Designing a nanobody against a YdhG-like domain-containing protein

The chosen site on this YdhG-like domain-containing protein poses a problem of mixed chemistry. Aromatic and aliphatic side chains lie beside lysines, arginines and exposed loop backbone, so a binder has to cover nonpolar surface without leaving polar groups buried and unpaired. All structures and binding outcomes described here come from computational prediction, not from measurement.

Target sequence: MGTVDDALADLPEPGRSCLRHVVAVARSVAPEATEGVSYGMPALKLDGKPLVGVVAAAKHLSIFPFSPAIVEAVAGRLDGYSLSKGTIRFTAEHPLPDSVVEEIVRRRLAEIRP

Starting nanobody sequence: QVQLVESGGGLVQAGGSLRLSCAASGRIDDDDTFGWFRQAPGKERESVAAILFADDFIHYADSVKGRFTISRDNSKNTVYLQMNSLKPEDTAVYYCAAFDFYKMADRGEYDYWGQGTQVTVSS

Numbering is sequential along each chain and follows no antibody scheme. Target residues are marked as such, and all others belong to the binder, whose binding loops are CDR1, CDR2 and CDR3. Each variant is made from the running best, initially the starting design, and compared with it. Swaps are carried forward only when a variant improves on it.

1. F57V with F101E is predicted to be damaging. In the starting design, Phe57 of CDR2 covers target Gly40, Met41 and Val55, while Phe101 of CDR3 meets target Phe64 and Phe66. The variant cannot be placed reliably, but a carboxylate is probably a poor partner for those rings.

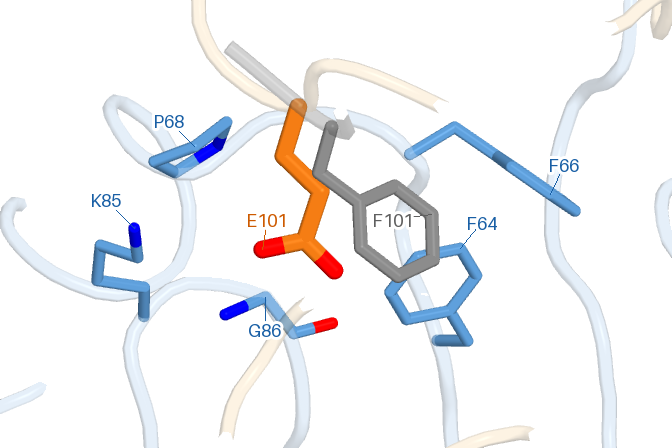
F101E is shown with the old side chain in gray, the new one in orange, and target residues including Phe64 and Phe66 in blue. Each close-up shows one of several predicted models, with close polar atoms joined by dashes; only those that persist from model to model count as bonds in the text.

2. F57V with F101V is predicted to be tolerated, without improvement. Val57 retains only target Val55, Val101 meets target Lys85, and Phe99 gains target Phe64, perhaps compensating. Contacts with target His60 and Arg108 lapse. Since only position 101 differs from variant 1, valine appears to suit it better than glutamate.

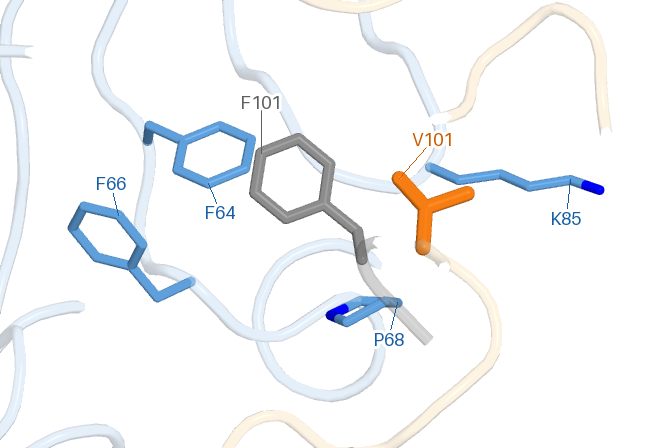
F101V is shown with target Phe64, Phe66, Pro68 and Lys85.

3. The variant carrying F57L and G108R is predicted to bind more weakly. It removes the ring lying over target Met41 and enlarges Gly108 of CDR3, which grazes target Tyr39 and Pro50. No dependable arrangement emerges, so the cause remains open.

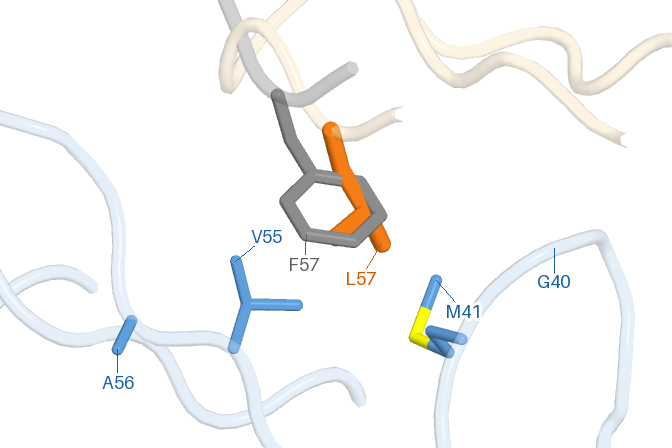
F57L is shown beside target Gly40, Met41 and Val55.

4. T33M and A54L leave predicted binding about unchanged. In CDR1, Met33 rests against target Tyr39 as threonine does. In CDR2, Leu54 exchanges a backbone hydrogen bond to target Arg89 for packing against that residue and target Ser84. Asp32 gains a salt bridge to target Lys85 while Phe101 loses target Phe66, and the changes seem to cancel.

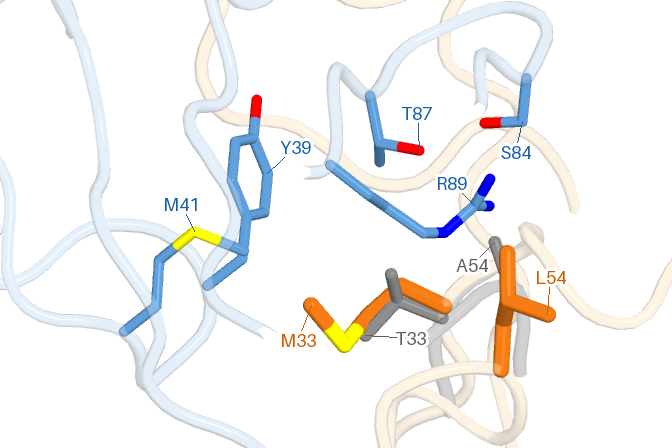
A54L and T33M are shown with target Tyr39, Ser84 and Arg89.

5. Together, A105D and G108V are predicted to be damaging. Ala105 of CDR3 sits against target Phe66, where a charge may be costly to bury, and valine may restrict the loop at position 108. The variant's placement is too uncertain to check either idea.

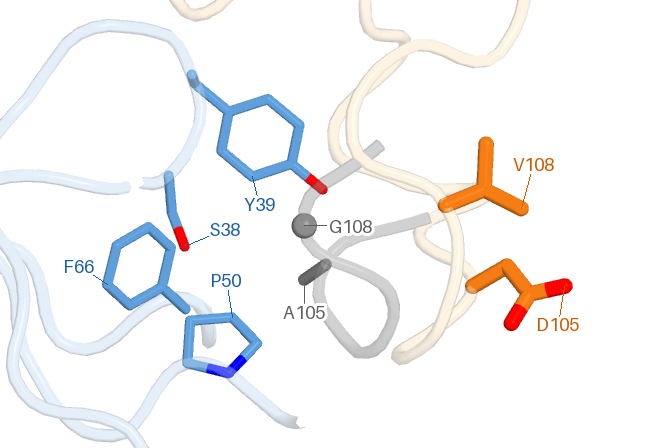
A105D and G108V are laid onto the earlier design's pose, near target Tyr39, Pro50 and Phe66.

6. D31N with R107F is predicted to be neutral. Asn31 of CDR1 keeps the hydrogen bond to target Ser84 but loses those to the backbone of target Lys85 and Gly86. In CDR3, Arg107 hardly reaches the target, whereas Phe107 rests on target Pro50. The added packing may offset the lost polar contacts, including the salt bridge from Asp106 to target Arg108.

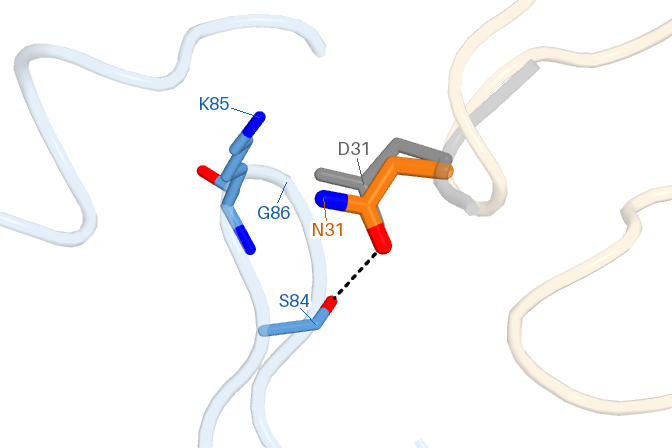
D31N is shown with target Ser84, Lys85 and Gly86.

7. With D55E and D106L, the nanobody is predicted to bind more tightly. Glu55 of CDR2 preserves the hydrogen bonds to target His60 and Ser62 and the salt bridge to target Arg89, and its longer chain also reaches target Phe64. Leu106 gives up the salt bridge to target Arg108, but the Ala105 backbone now hydrogen-bonds to that arginine and to the backbone of target Phe66. Either swap could be responsible, and both enter the running best.

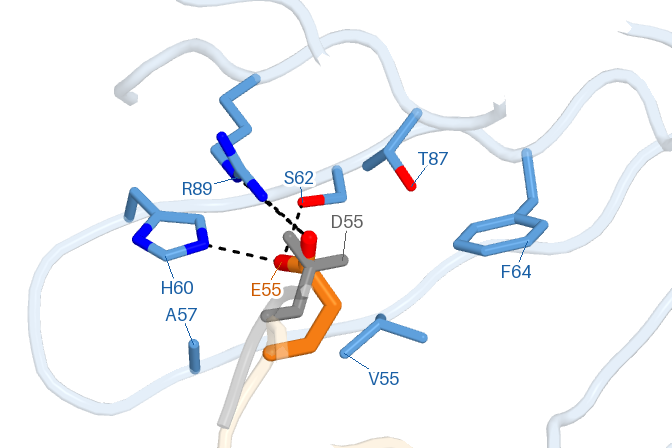
D55E is shown among target His60, Ser62, Phe64 and Arg89.

8. A50D with F57Y is predicted to be advantageous. Asp50 of CDR2 lies against target Tyr39 and Gly40, which alanine scarcely reaches. Tyr57 keeps the phenylalanine contacts and adds a hydrogen bond to the backbone of target Gly40. Both swaps plausibly improve the fit to this loop, and both are carried forward.

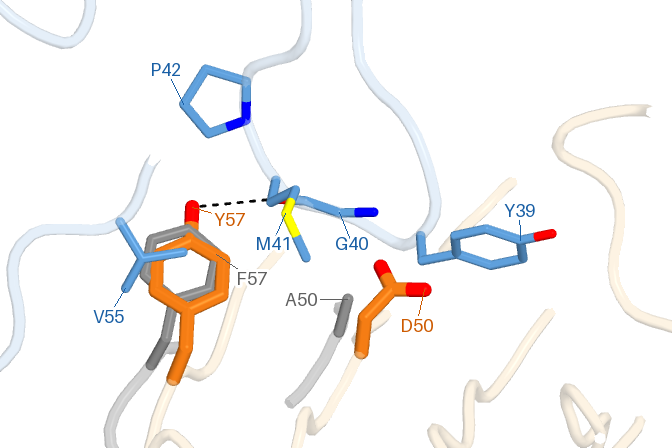
F57Y and A50D are shown with target Tyr39, Gly40, Met41 and Val55.

9. D50W and F101W are predicted to be severely damaging. Trp50 trades target Tyr39 for target Met41 and hydrogen-bonds to target Gly40, while Trp101 still meets target Phe64. CDR1 loses contacts, including that of Thr33 with target Tyr39, suggesting that the larger rings disturb the surrounding fit.

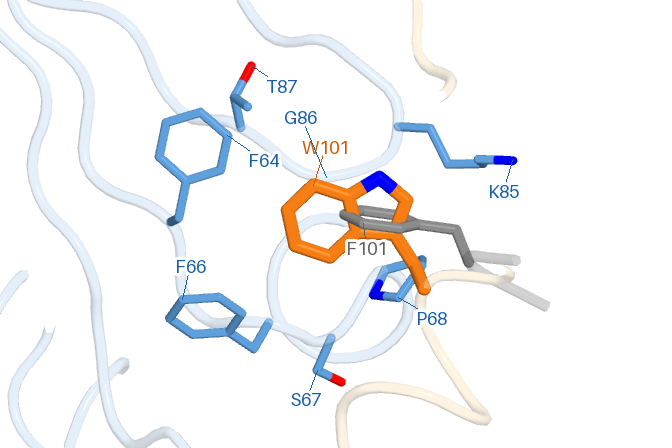
F101W is shown with target Phe64, Phe66, Pro68 and Gly86.

10. Combining D29Q with Y57N gives a variant predicted to bind more weakly. Gln29 of CDR1 loses the salt bridge to target Lys85 and finds no stable partner. Asn57 keeps target Val55 but no longer reaches target Gly40 or Met41. Either loss could account for the result.

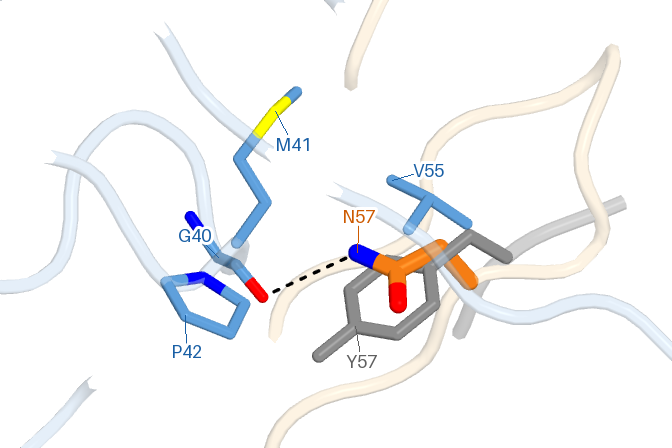
Y57N is shown beside target Gly40, Met41 and Val55.

11. Y57L with G108Q is predicted to bind much more weakly. Leucine cannot supply the tyrosine's hydrogen bond to target Gly40, and glutamine adds bulk near target Tyr39 and Pro50. These are only possible causes, because the variant has no trustworthy placement.

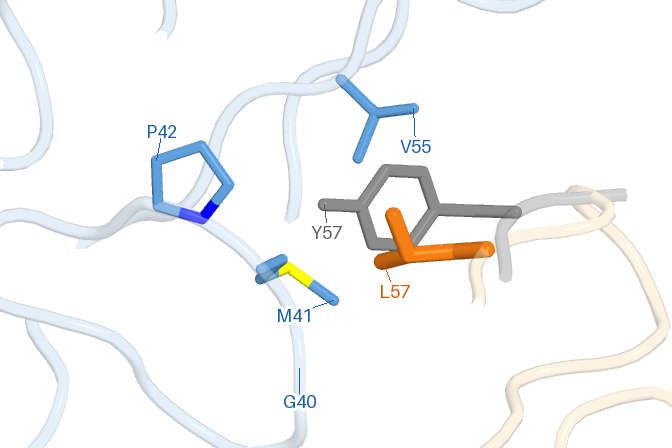
Y57L is shown with target Gly40, Met41, Pro42 and Val55.

12. The pair A54E and Y102A is predicted to be advantageous. Ala54 only brushes target Arg89, whereas Glu54 forms a salt bridge with it alongside Glu55. In CDR3, Ala102 settles against target Lys85, which the tyrosine hardly contacts in variant 8. Charge pairing and reduced bulk may both help, and this variant becomes the running best.

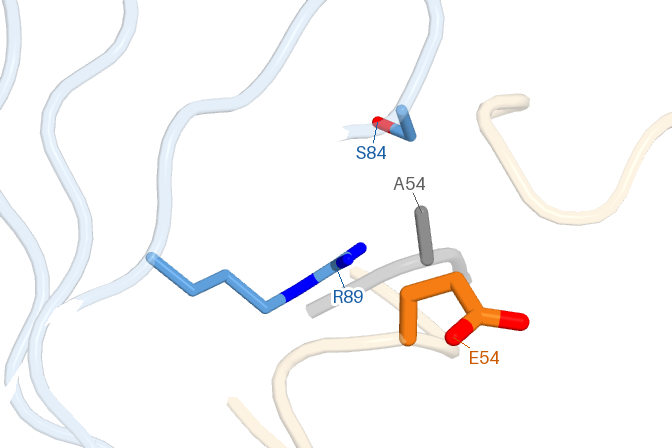
A54E is shown with target Ser84 and Arg89.

13. D31F and Y57W are predicted to be tolerated, with no net gain. Phe31 loses the hydrogen bonds to target Ser84 and Lys85. Trp57 loses the one to target Gly40 but extends its packing to target Pro42. That wider coverage, and a new hydrogen bond from Glu54 to target Ser84, may compensate.

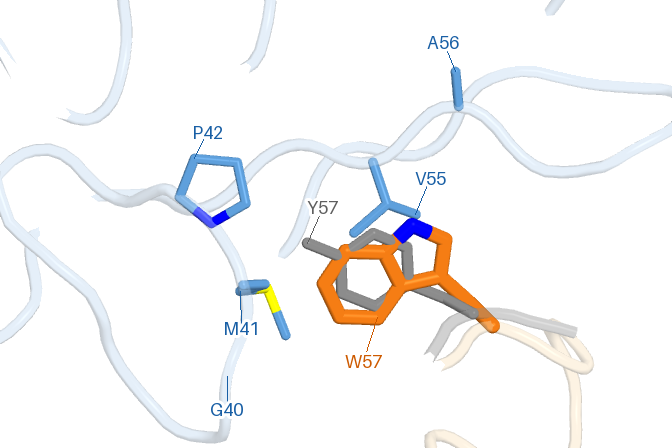
Y57W is shown with target Gly40, Met41, Pro42 and Val55.

14. D30E with G108S is predicted to be strongly damaging. Position 30 of CDR1 makes no lasting target contact with either side chain, so suspicion falls on Ser108. It gains a hydrogen bond to target Ser38, yet Thr33 and Ala105 both lose target Tyr39. Even a small side chain here may shift how the loop sits.

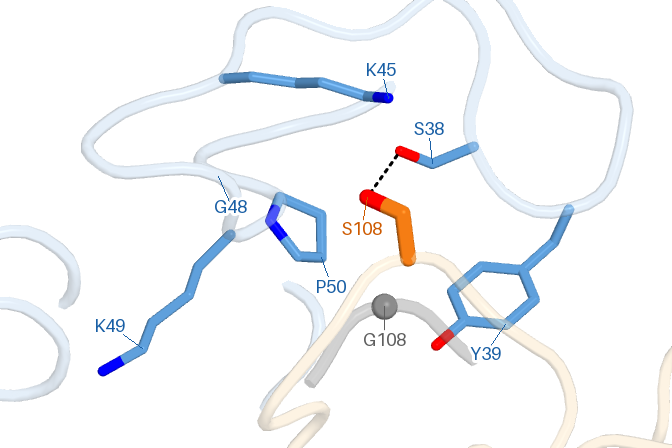
G108S is shown near target Ser38, Tyr39 and Pro50.

15. The variant with D50Y and A105Q is predicted to bind far more weakly. Gln105 loses the alanine's packing against target Tyr39 and Phe66 and its backbone hydrogen bonds to target Phe66 and Arg108. Tyr50 bonds to the backbone of target Gly40 and Met41, but Tyr57 loses its bond to the first and its packing against the second. The tyrosines may compete for the same surface.

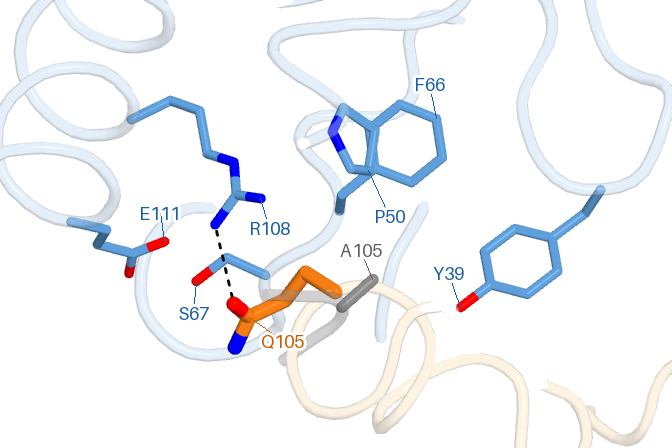
A105Q is shown with target Tyr39, Phe66 and Arg108.

16. Y57I and A105G are predicted to be highly damaging. Ile57 retains only target Val55, and Gly105 only the backbone hydrogen bond to target Arg108. Withdrawing at once from target Tyr39, Gly40, Met41 and Phe66 at these positions probably explains the size of the effect.

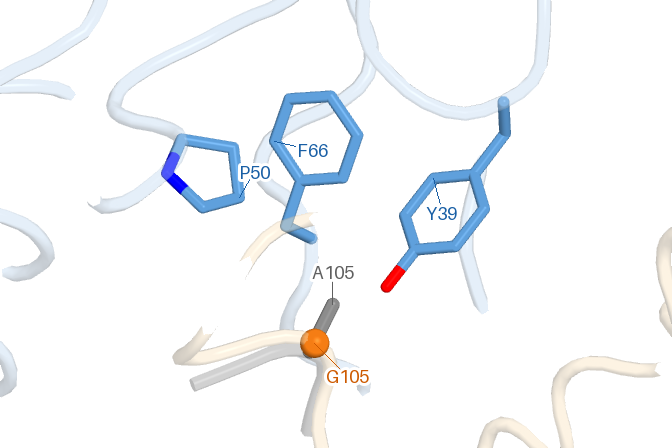
A105G is shown beside target Tyr39, Pro50 and Phe66.

17. With L52F and F101R, the nanobody is predicted to bind more weakly. Phe52 of CDR2 keeps the leucine's contact with target Phe64 and adds target Met41. Arg101 hydrogen-bonds to target Thr87 but abandons target Tyr39, Met41, Phe64 and Phe66, which seems a poor exchange.

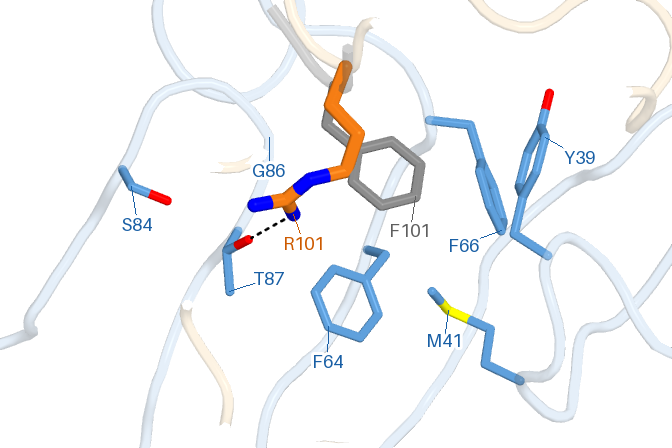
F101R is shown with target Tyr39, Met41, Phe64, Phe66 and Thr87.

18. F99N with F101Y is predicted to be damaging. Asn99 of CDR3 retains little of the phenylalanine's contact with target Tyr39. Tyr101 leaves the aromatic patch for target Pro68 and a hydrogen bond to the backbone of target Gly86. Met104 and Ala105 also lose packing, suggesting a wider shift of the loop.

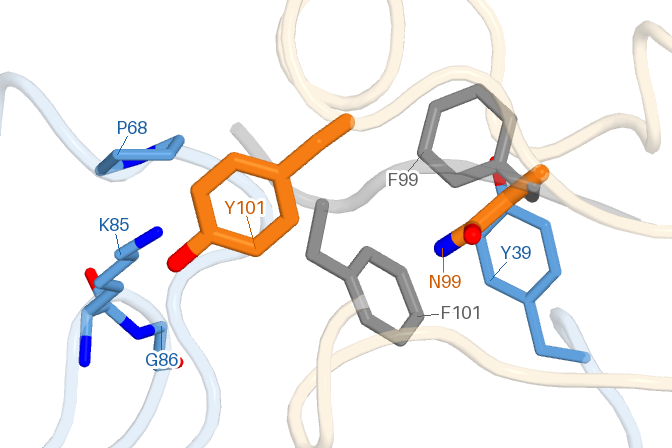
F101Y and F99N are shown near target Tyr39, Pro68 and Gly86, with the old binder laid onto the new pose.

19. Y57F together with F99H is predicted to bind more weakly. Phe57 keeps its packing but lacks the hydrogen bond to target Gly40, His99 still meets target Tyr39, and Glu55 loses target Phe64. The missing hydroxyl or the more polar ring at position 99 could be responsible.

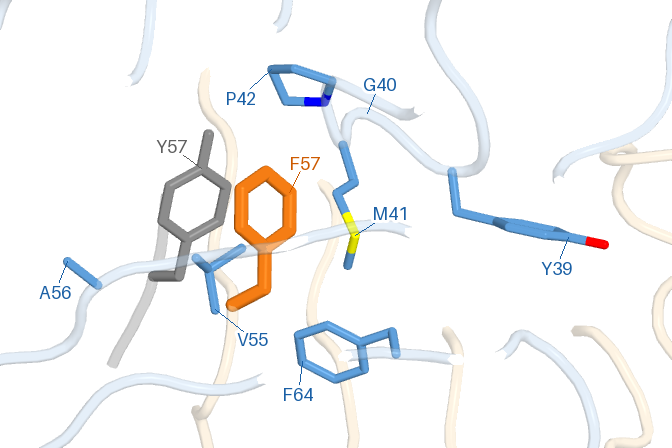
Y57F is shown with target Tyr39, Gly40, Met41 and Val55.

The best design overall is variant 12, which carries A50D, A54E, D55E, F57Y, Y102A and D106L. It is predicted to bind far more tightly than the starting design, although confidence in its modelled interface is moderate.

Final sequence: QVQLVESGGGLVQAGGSLRLSCAASGRIDDDDTFGWFRQAPGKERESVADILFEEDYIHYADSVKGRFTISRDNSKNTVYLQMNSLKPEDTAVYYCAAFDFAKMALRGEYDYWGQGTQVTVSS

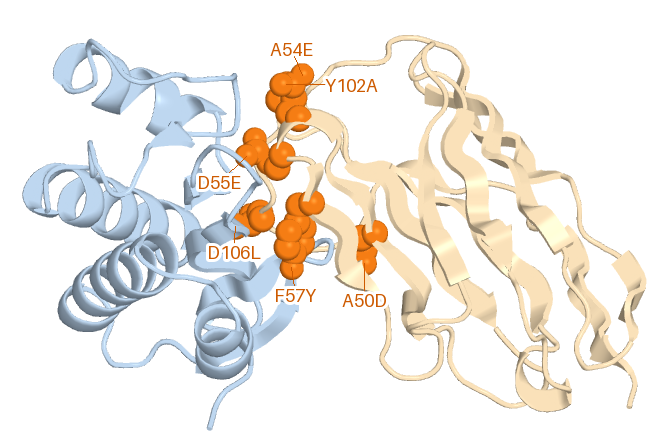
The final complex is shown with the target in pale blue, the binder in pale orange, and side chains that differ from the start as orange spheres.

Because the swaps come in pairs, most preferences at single positions are inferences. The predictions favor nonpolar CDR3 side chains over target Tyr39, Phe64 and Phe66, with phenylalanine at binder positions 99 and 101. Thr33, Leu52 and Tyr110 add to this packing. Alanine suits position 105, where it combines close packing with backbone hydrogen bonds, and glycine suits position 108, where every variant with a replacement fares worse.

In CDR2, the predictions favor glutamates at positions 54 and 55 facing target Arg89, and a modest side chain such as aspartate at position 50. Tyrosine at position 57 both covers target Met41 and Val55 and bonds to the backbone of target Gly40, although tryptophan and, in the starting background, valine each appear in a tolerated variant. Ala102 and Leu106 belong to advantageous pairs, while position 31 accepts quite different side chains.

The predictions argue against charge at position 101, large rings at position 50, polar replacements for Phe99, and changes to Ala105 or Gly108. They also argue against gaining a hydrogen bond at the expense of existing packing, especially around target Tyr39.